# Fitting a minibinder to a proline-rich site on a PAAR domain

A proline, its side chain closed into a nonpolar ring, sits between a valine and a glycine in a loop of our target, a PAAR domain-containing protein from Actinomycetes. More prolines lie nearby, along with a pair of methionines. Every structure and outcome here is computed, with binding inferred from modelled complexes rather than measured.

Target sequence: MGRNAARQGDRVSGQDTHTVMVPNPAGGEIPTPMPMPFSGAVVEGCPSVLIEGRPAAVVGSTVKNVPGHVAPYRFMMPPSNQGKVSGGSPTVTFGGKAAARDGDTVMTCNDGGPQPRGRITATCTVQIG

Starting minibinder, 63 residues: MTALEIAEKYLRDKGIKNLKFIKREEENGYAVIVLEDKERGYFYFIAVDEDNEVIEQKIPIPQ

The binder presents a four-stranded face to the target's loop from Asn65 to Tyr73 and to its strand residues between Thr32 and Ser39. Each mutant is compared with the parent, the best design so far.

## 1. Ile59 to Gln

Will Ile59 to Gln let the binder engage the target more strongly?

Prediction: No, less strongly, so the parent stays.

Ile59, on the binder's fourth strand, lies against target Pro35 and Met36. Gln touches target Met34 and hydrogen-bonds to the Pro35 backbone, but leaves Met36, while binder Phe43 loses Met34. The new bond apparently cannot repay the lost nonpolar contact.

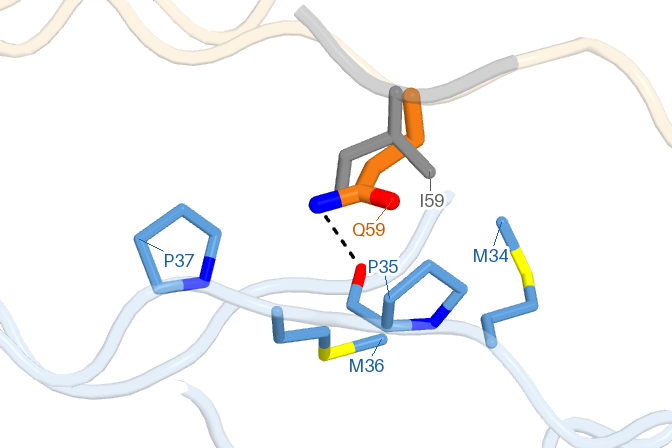
Ile59 to Gln beside target Met34 to Pro37, with the old side chain gray, the new one orange and the target blue. Throughout, dashed lines are the polar contacts of just the one model drawn; some don't hold up in repeat predictions, and the text doesn't count them.

## 2. Val34 to Gly

What is your call on Val34 to Gly: keep, cut or indifferent?

Prediction: Cut; binding worsens sharply.

Val34, on the binder's second strand, rests on target Pro72. The mutant cannot be placed reliably on the target. Glycine removes the side chain and favors strands poorly, so both the contact and the sheet may suffer.

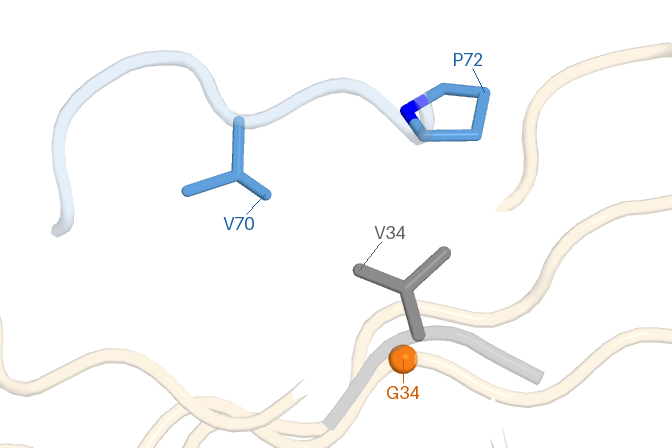
Val34 to Gly near target Val70 and Pro72.

## 3. Glu27 to Lys, Phe45 to Tyr

What is the expected binding outcome of Glu27 to Lys with Phe45 to Tyr?

Prediction: No meaningful shift, and neither is carried forward.

On the binder's first strand, Lys27 keeps the glutamate's contact with target Gly68 and adds Val70. On the third, Phe45 covers target Val70, Ala71 and Pro72, whereas Tyr touches only Val70 and hydrogen-bonds to its backbone. Gains and losses may cancel, or both may be minor.

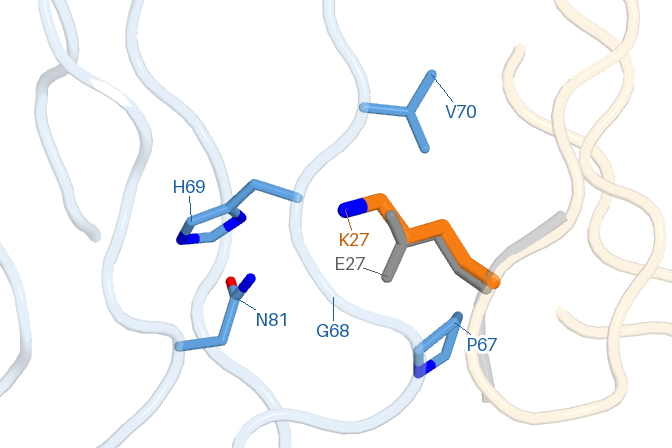
Glu27 to Lys near target Pro67 to Val70 and Asn81.

## 4. Gln57 to Arg

Does Gln57 to Arg leave modelled binding intact?

Prediction: Yes, and it improves it, making this mutant the parent.

Gln57, on the binder's fourth strand, simply leans on target Pro37. Arg reaches target Pro67 and hydrogen-bonds to Asn65 and the backbones of Ser39 and Pro67. Its length and donor-rich guanidinium group probably let it bridge the target's strand and loop.

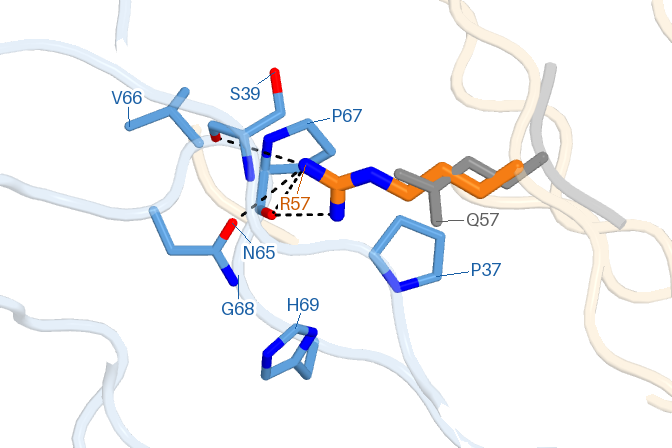
Gln57 to Arg with target Pro37, Ser39 and Asn65 to His69.

## 5. Val32 to Thr, Phe43 to Met

Is Val32 to Thr with Phe43 to Met a neutral change for modelled binding?

Prediction: No, it is highly detrimental, and both are discarded.

Binder Val32 (second strand) meets target Val70, and Phe43 (third strand) spans target Met34 and Pro72. The mutant yields no trustworthy complex. Adding a hydroxyl to a greasy contact or replacing a rigid ring with a flexible chain could each be responsible.

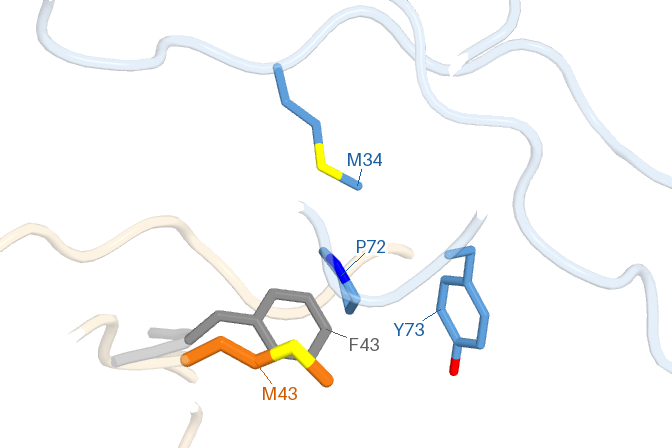
Phe43 to Met near target Met34, Pro72 and Tyr73.

## 6. Glu27 to Lys, Asn28 to Asp

Suppose you might order Glu27 to Lys with Asn28 to Asp. Should it bind better or worse than the parent?

Prediction: Better; binding improves, and this becomes the parent.

Binder Lys27 trades target Pro67 for Val70 and retains Gly68. In the adjoining binder loop, Asp28 gives up the asparagine's contact with target Val66 but preserves the Pro67 contact and the Gly68 backbone hydrogen bond. These modest changes do not clearly explain the gain, and neither substitution is tested alone.

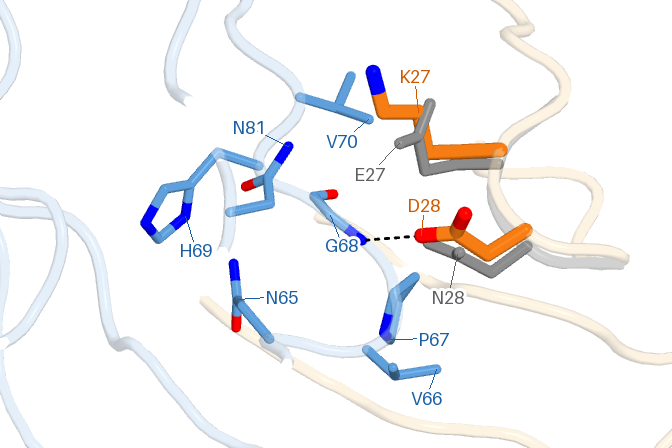
Asn28 to Asp and Glu27 to Lys beside target Asn65 to Val70 and Asn81.

## 7. Phe45 to Pro, Arg57 to Met

Will Phe45 to Pro with Arg57 to Met let the binder engage more strongly?

Prediction: No, far less strongly; the parent stands.

The binder settles in a different position. Its Pro45 meets target Met34 and Met36 instead of Val70 to Pro72, and its Met57 touches target Pro35 and Pro37 with none of arginine's hydrogen bonds. Losing those bonds is a plausible cause, but proline may also distort the third strand.

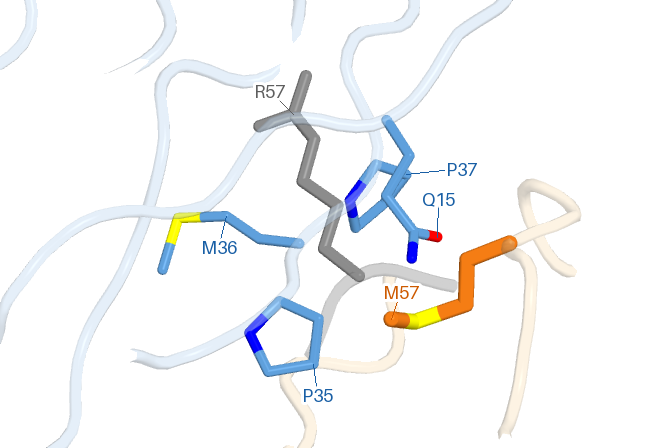
Arg57 to Met near target Gln15 and Pro35 to Pro37, with the old binder overlaid on the new pose.

## 8. Val32 to Lys, Arg57 to Trp

Keep, cut or indifferent: Val32 to Lys with Arg57 to Trp?

Prediction: Cut; binding falls steeply.

No dependable binding arrangement emerges. Binder Lys32 would bring a charge to where valine meets target Val70, and Trp57 could hardly reproduce arginine's bonds to target Ser39 and Asn65 to Pro67. Either might be enough.

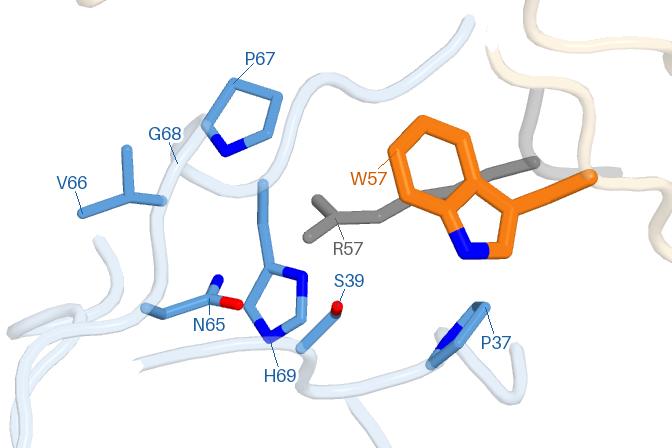
Arg57 to Trp with target Pro37, Ser39 and Asn65 to His69.

## 9. Ile59 to Leu, Pro60 to Leu

What binding outcome do you expect from Ile59 to Leu with Pro60 to Leu?

Prediction: A reduction, so neither is kept.

On the binder's fourth strand, Leu59 meets target Met34 and Met36 just as Ile does. Pro60 grazes target Met34 and Pro35, and Leu60 only Met34. The contacts explain little; isoleucine's branching or proline's rigidity may help shape the strand.

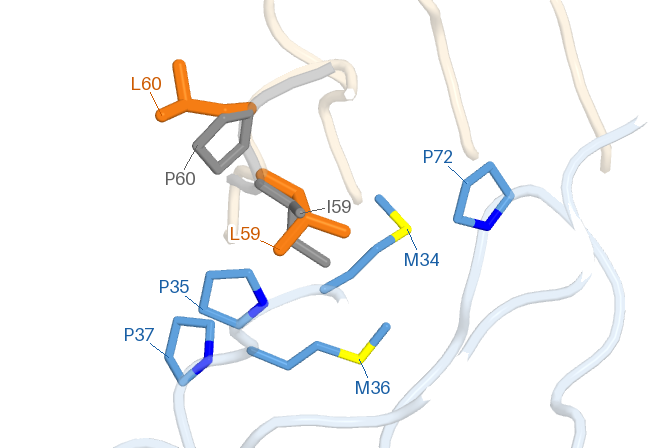
Ile59 to Leu and Pro60 to Leu near target Met34 to Pro37 and Pro72.

## 10. Glu25 to Leu, Tyr30 to Trp

Does Glu25 to Leu with Tyr30 to Trp leave modelled binding intact?

Prediction: No, it impairs binding severely, and the parent remains.

Both binder positions keep their target partners, Val70 for 25 (first strand) and Pro67 for 30 (second strand). However, binder Ile22 and Val34 lose target Pro72, and binder Lys23 moves its hydrogen bond from the Ala71 backbone to that of Pro72. The new shapes perhaps unseat this edge of the sheet.

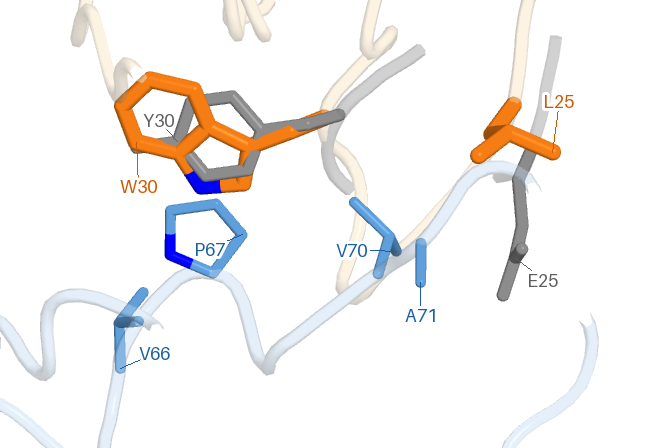
Tyr30 to Trp and Glu25 to Leu beside target Val66, Pro67, Val70 and Ala71.

## 11. Ile22 to Met, Arg57 to Pro

Is Ile22 to Met with Arg57 to Pro neutral for modelled binding?

Prediction: No, it is very detrimental and is dropped.

On the binder's first strand, Met22 adds target Tyr73 to isoleucine's Pro72 contact. Binder Pro57, unable to donate hydrogen bonds, touches only target Pro37. The binder repositions, and its Ile59 leaves both target methionines. The resemblance to mutant 7 suggests that Arg57 helps set the orientation.

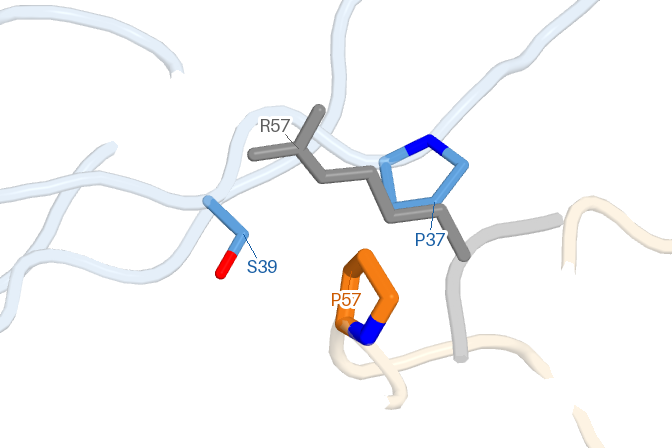
Arg57 to Pro near target Pro37 and Ser39, with the old binder overlaid on the new pose.

## 12. Ile59 to Asn, Pro62 to Tyr

Before ordering Ile59 to Asn with Pro62 to Tyr, would you expect better or worse binding?

Prediction: Much worse; the parent is retained.

Binder Asn59 exchanges target Met34 and Met36 for a hydrogen bond to the Pro35 backbone, echoing mutant 1. In the binder's tail, Pro62 lies against target Thr32 and Met34, but Tyr finds no lasting partner. Binder Phe43 also loses Met34, so uncovering the methionines is a likely cost.

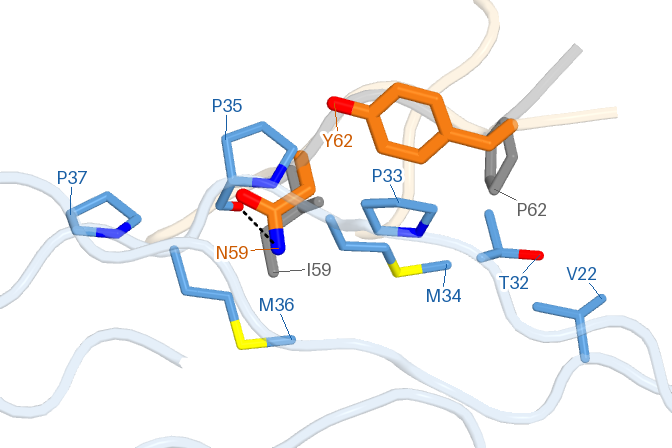
Ile59 to Asn and Pro62 to Tyr near target Val22 and Thr32 to Pro37.

## 13. Glu25 to Ala, Ala47 to Lys

Will Glu25 to Ala with Ala47 to Lys let the binder engage more strongly?

Prediction: No, much less strongly, so both are set aside.

Binder Ala25 still touches target Val70. Ala47, on the third strand, only brushes target Pro67, whereas Lys presses against it. Binder Tyr30 loses Pro67, Lys27 loses target Gly68, and Arg57 loses its bond to target Ser39. Lysine may crowd its neighbors, though Ala25 could contribute.

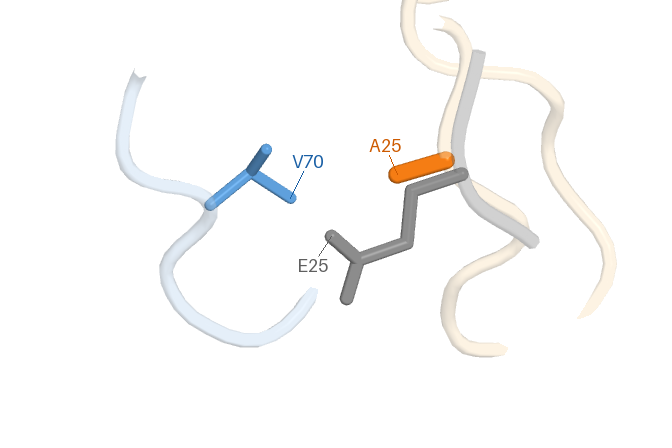
Glu25 to Ala beside target Val70.

## 14. Thr2 to Ser, Phe45 to Ala

How would you call Thr2 to Ser with Phe45 to Ala: keep, cut or indifferent?

Prediction: Keep; binding improves, giving a new parent.

Binder position 2 has no steady hold on the target either way. Ala45 only skims target Val70, surrendering the ring's contacts with Ala71 and Pro72, while binder Arg57 adds target Pro37. Less bulk might let the sheet seat better, but the contacts do not establish this, and Ser2 cannot be ruled out.

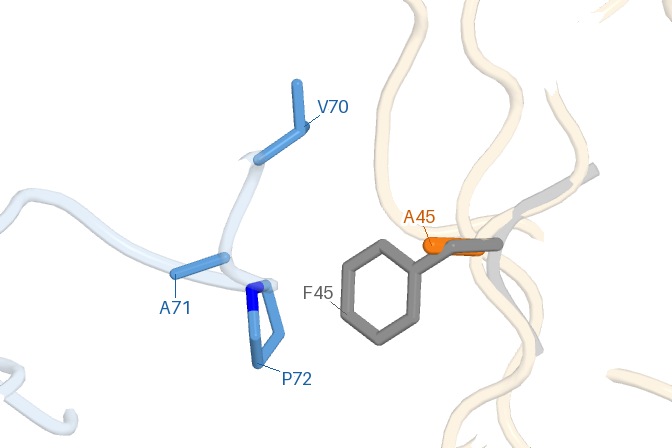
Phe45 to Ala near target Val70, Ala71 and Pro72.

## 15. Val32 to Ile, Arg57 to Glu

What is the expected binding outcome of Val32 to Ile with Arg57 to Glu?

Prediction: A large reduction; the parent holds.

Binder Ile32 keeps target Val70 and adds Pro67. Glu57 retains only target Pro37, losing all of arginine's hydrogen bonds. A carboxylate cannot donate to backbone carbonyls, which makes Glu57 the likelier cause, although it is not isolated.

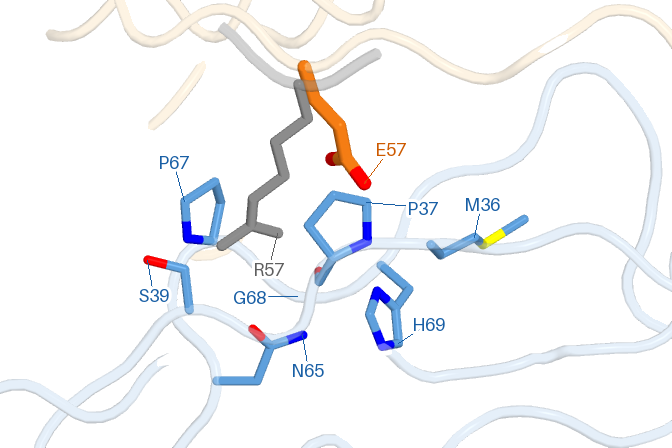
Arg57 to Glu with target Met36, Pro37, Ser39, Asn65 and Pro67 to His69.

## 16. Tyr30 to Leu, Val34 to Trp

Does Tyr30 to Leu with Val34 to Trp leave modelled binding intact?

Prediction: No, it greatly impairs binding and is not kept.

Binder Leu30 stays on target Pro67, and Trp34 spreads from target Pro72 onto Val70 and Ala71. Meanwhile binder Ile22, Glu25 and Asp28 lose target Pro72, Val70 and Pro67, respectively. The big ring may prop the surfaces apart, with Leu30's share unknown.

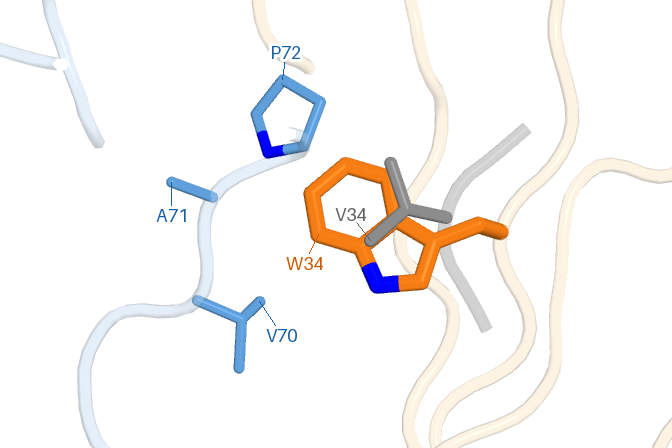
Val34 to Trp beside target Val70, Ala71 and Pro72.

## 17. Asp28 to Glu

Is Asp28 to Glu neutral for modelled binding?

Prediction: No, it is strongly detrimental, so Asp stays.

Binder Asp28 touches target Pro67 and hydrogen-bonds to the Gly68 backbone. Glu makes no persistent contact, and binder Lys27 loses target Gly68 and Val70, although binder Tyr30 picks up a bond to Gly68. Asn and Asp both fit here, so the extra methylene probably spoils the geometry.

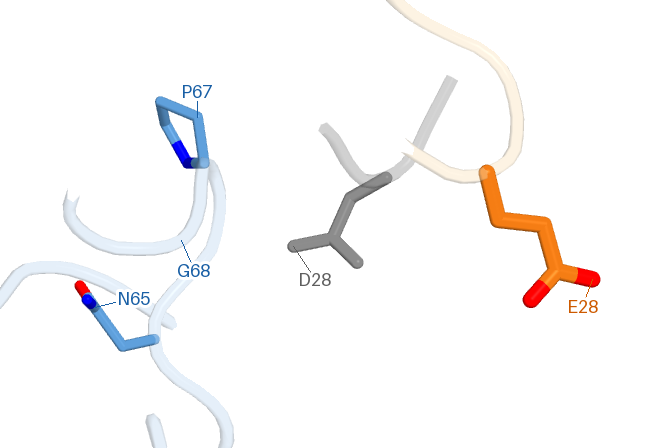
Asp28 to Glu near target Asn65, Pro67 and Gly68.

## What this target wants

Mutant 14 is the best design overall, with a confidently modelled interface and predicted binding far better than the start. It carries Thr2 to Ser, Glu27 to Lys, Asn28 to Asp, Phe45 to Ala and Gln57 to Arg.

Final sequence: MSALEIAEKYLRDKGIKNLKFIKREEKDGYAVIVLEDKERGYFYAIAVDEDNEVIERKIPIPQ

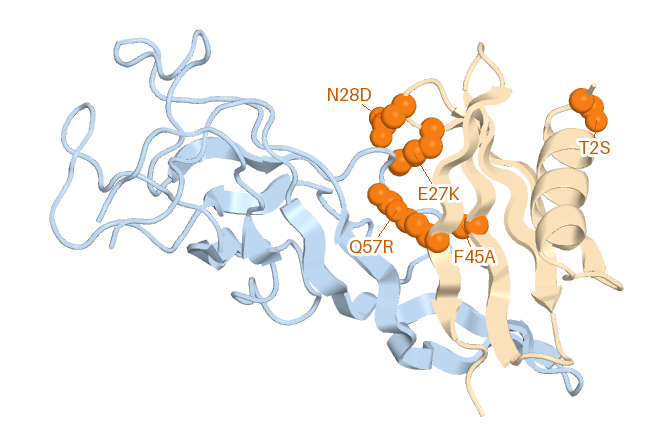
The final complex, with the target pale blue, the binder pale orange and side chains that differ from the start as orange spheres.

The predictions favor short, precise polar contacts at binder position 28, where Asp meets the target's Gly68 backbone, and a long hydrogen-bond donor at 57, where Arg links target Ser39 to Asn65, Val66 and Pro67. Arg57 is the only gain traced to a single substitution.

Elsewhere they favor closely fitted nonpolar contact: binder Val32 on target Val70, Val34 on Pro72, Phe43 across Met34 and Pro72, Ile59 on Met34 and Met36, and Pro62 on Thr32 and Met34. The best design also keeps Tyr30 on target Pro67 and small residues at binder positions 45 and 47.

The predictions argue against Gly at binder position 34, Glu at 28 and polar amides at 59. On the less certain evidence of paired substitutions, they also disfavor replacing Arg57, putting polar groups at 32, and adding bulk at 34 or 47.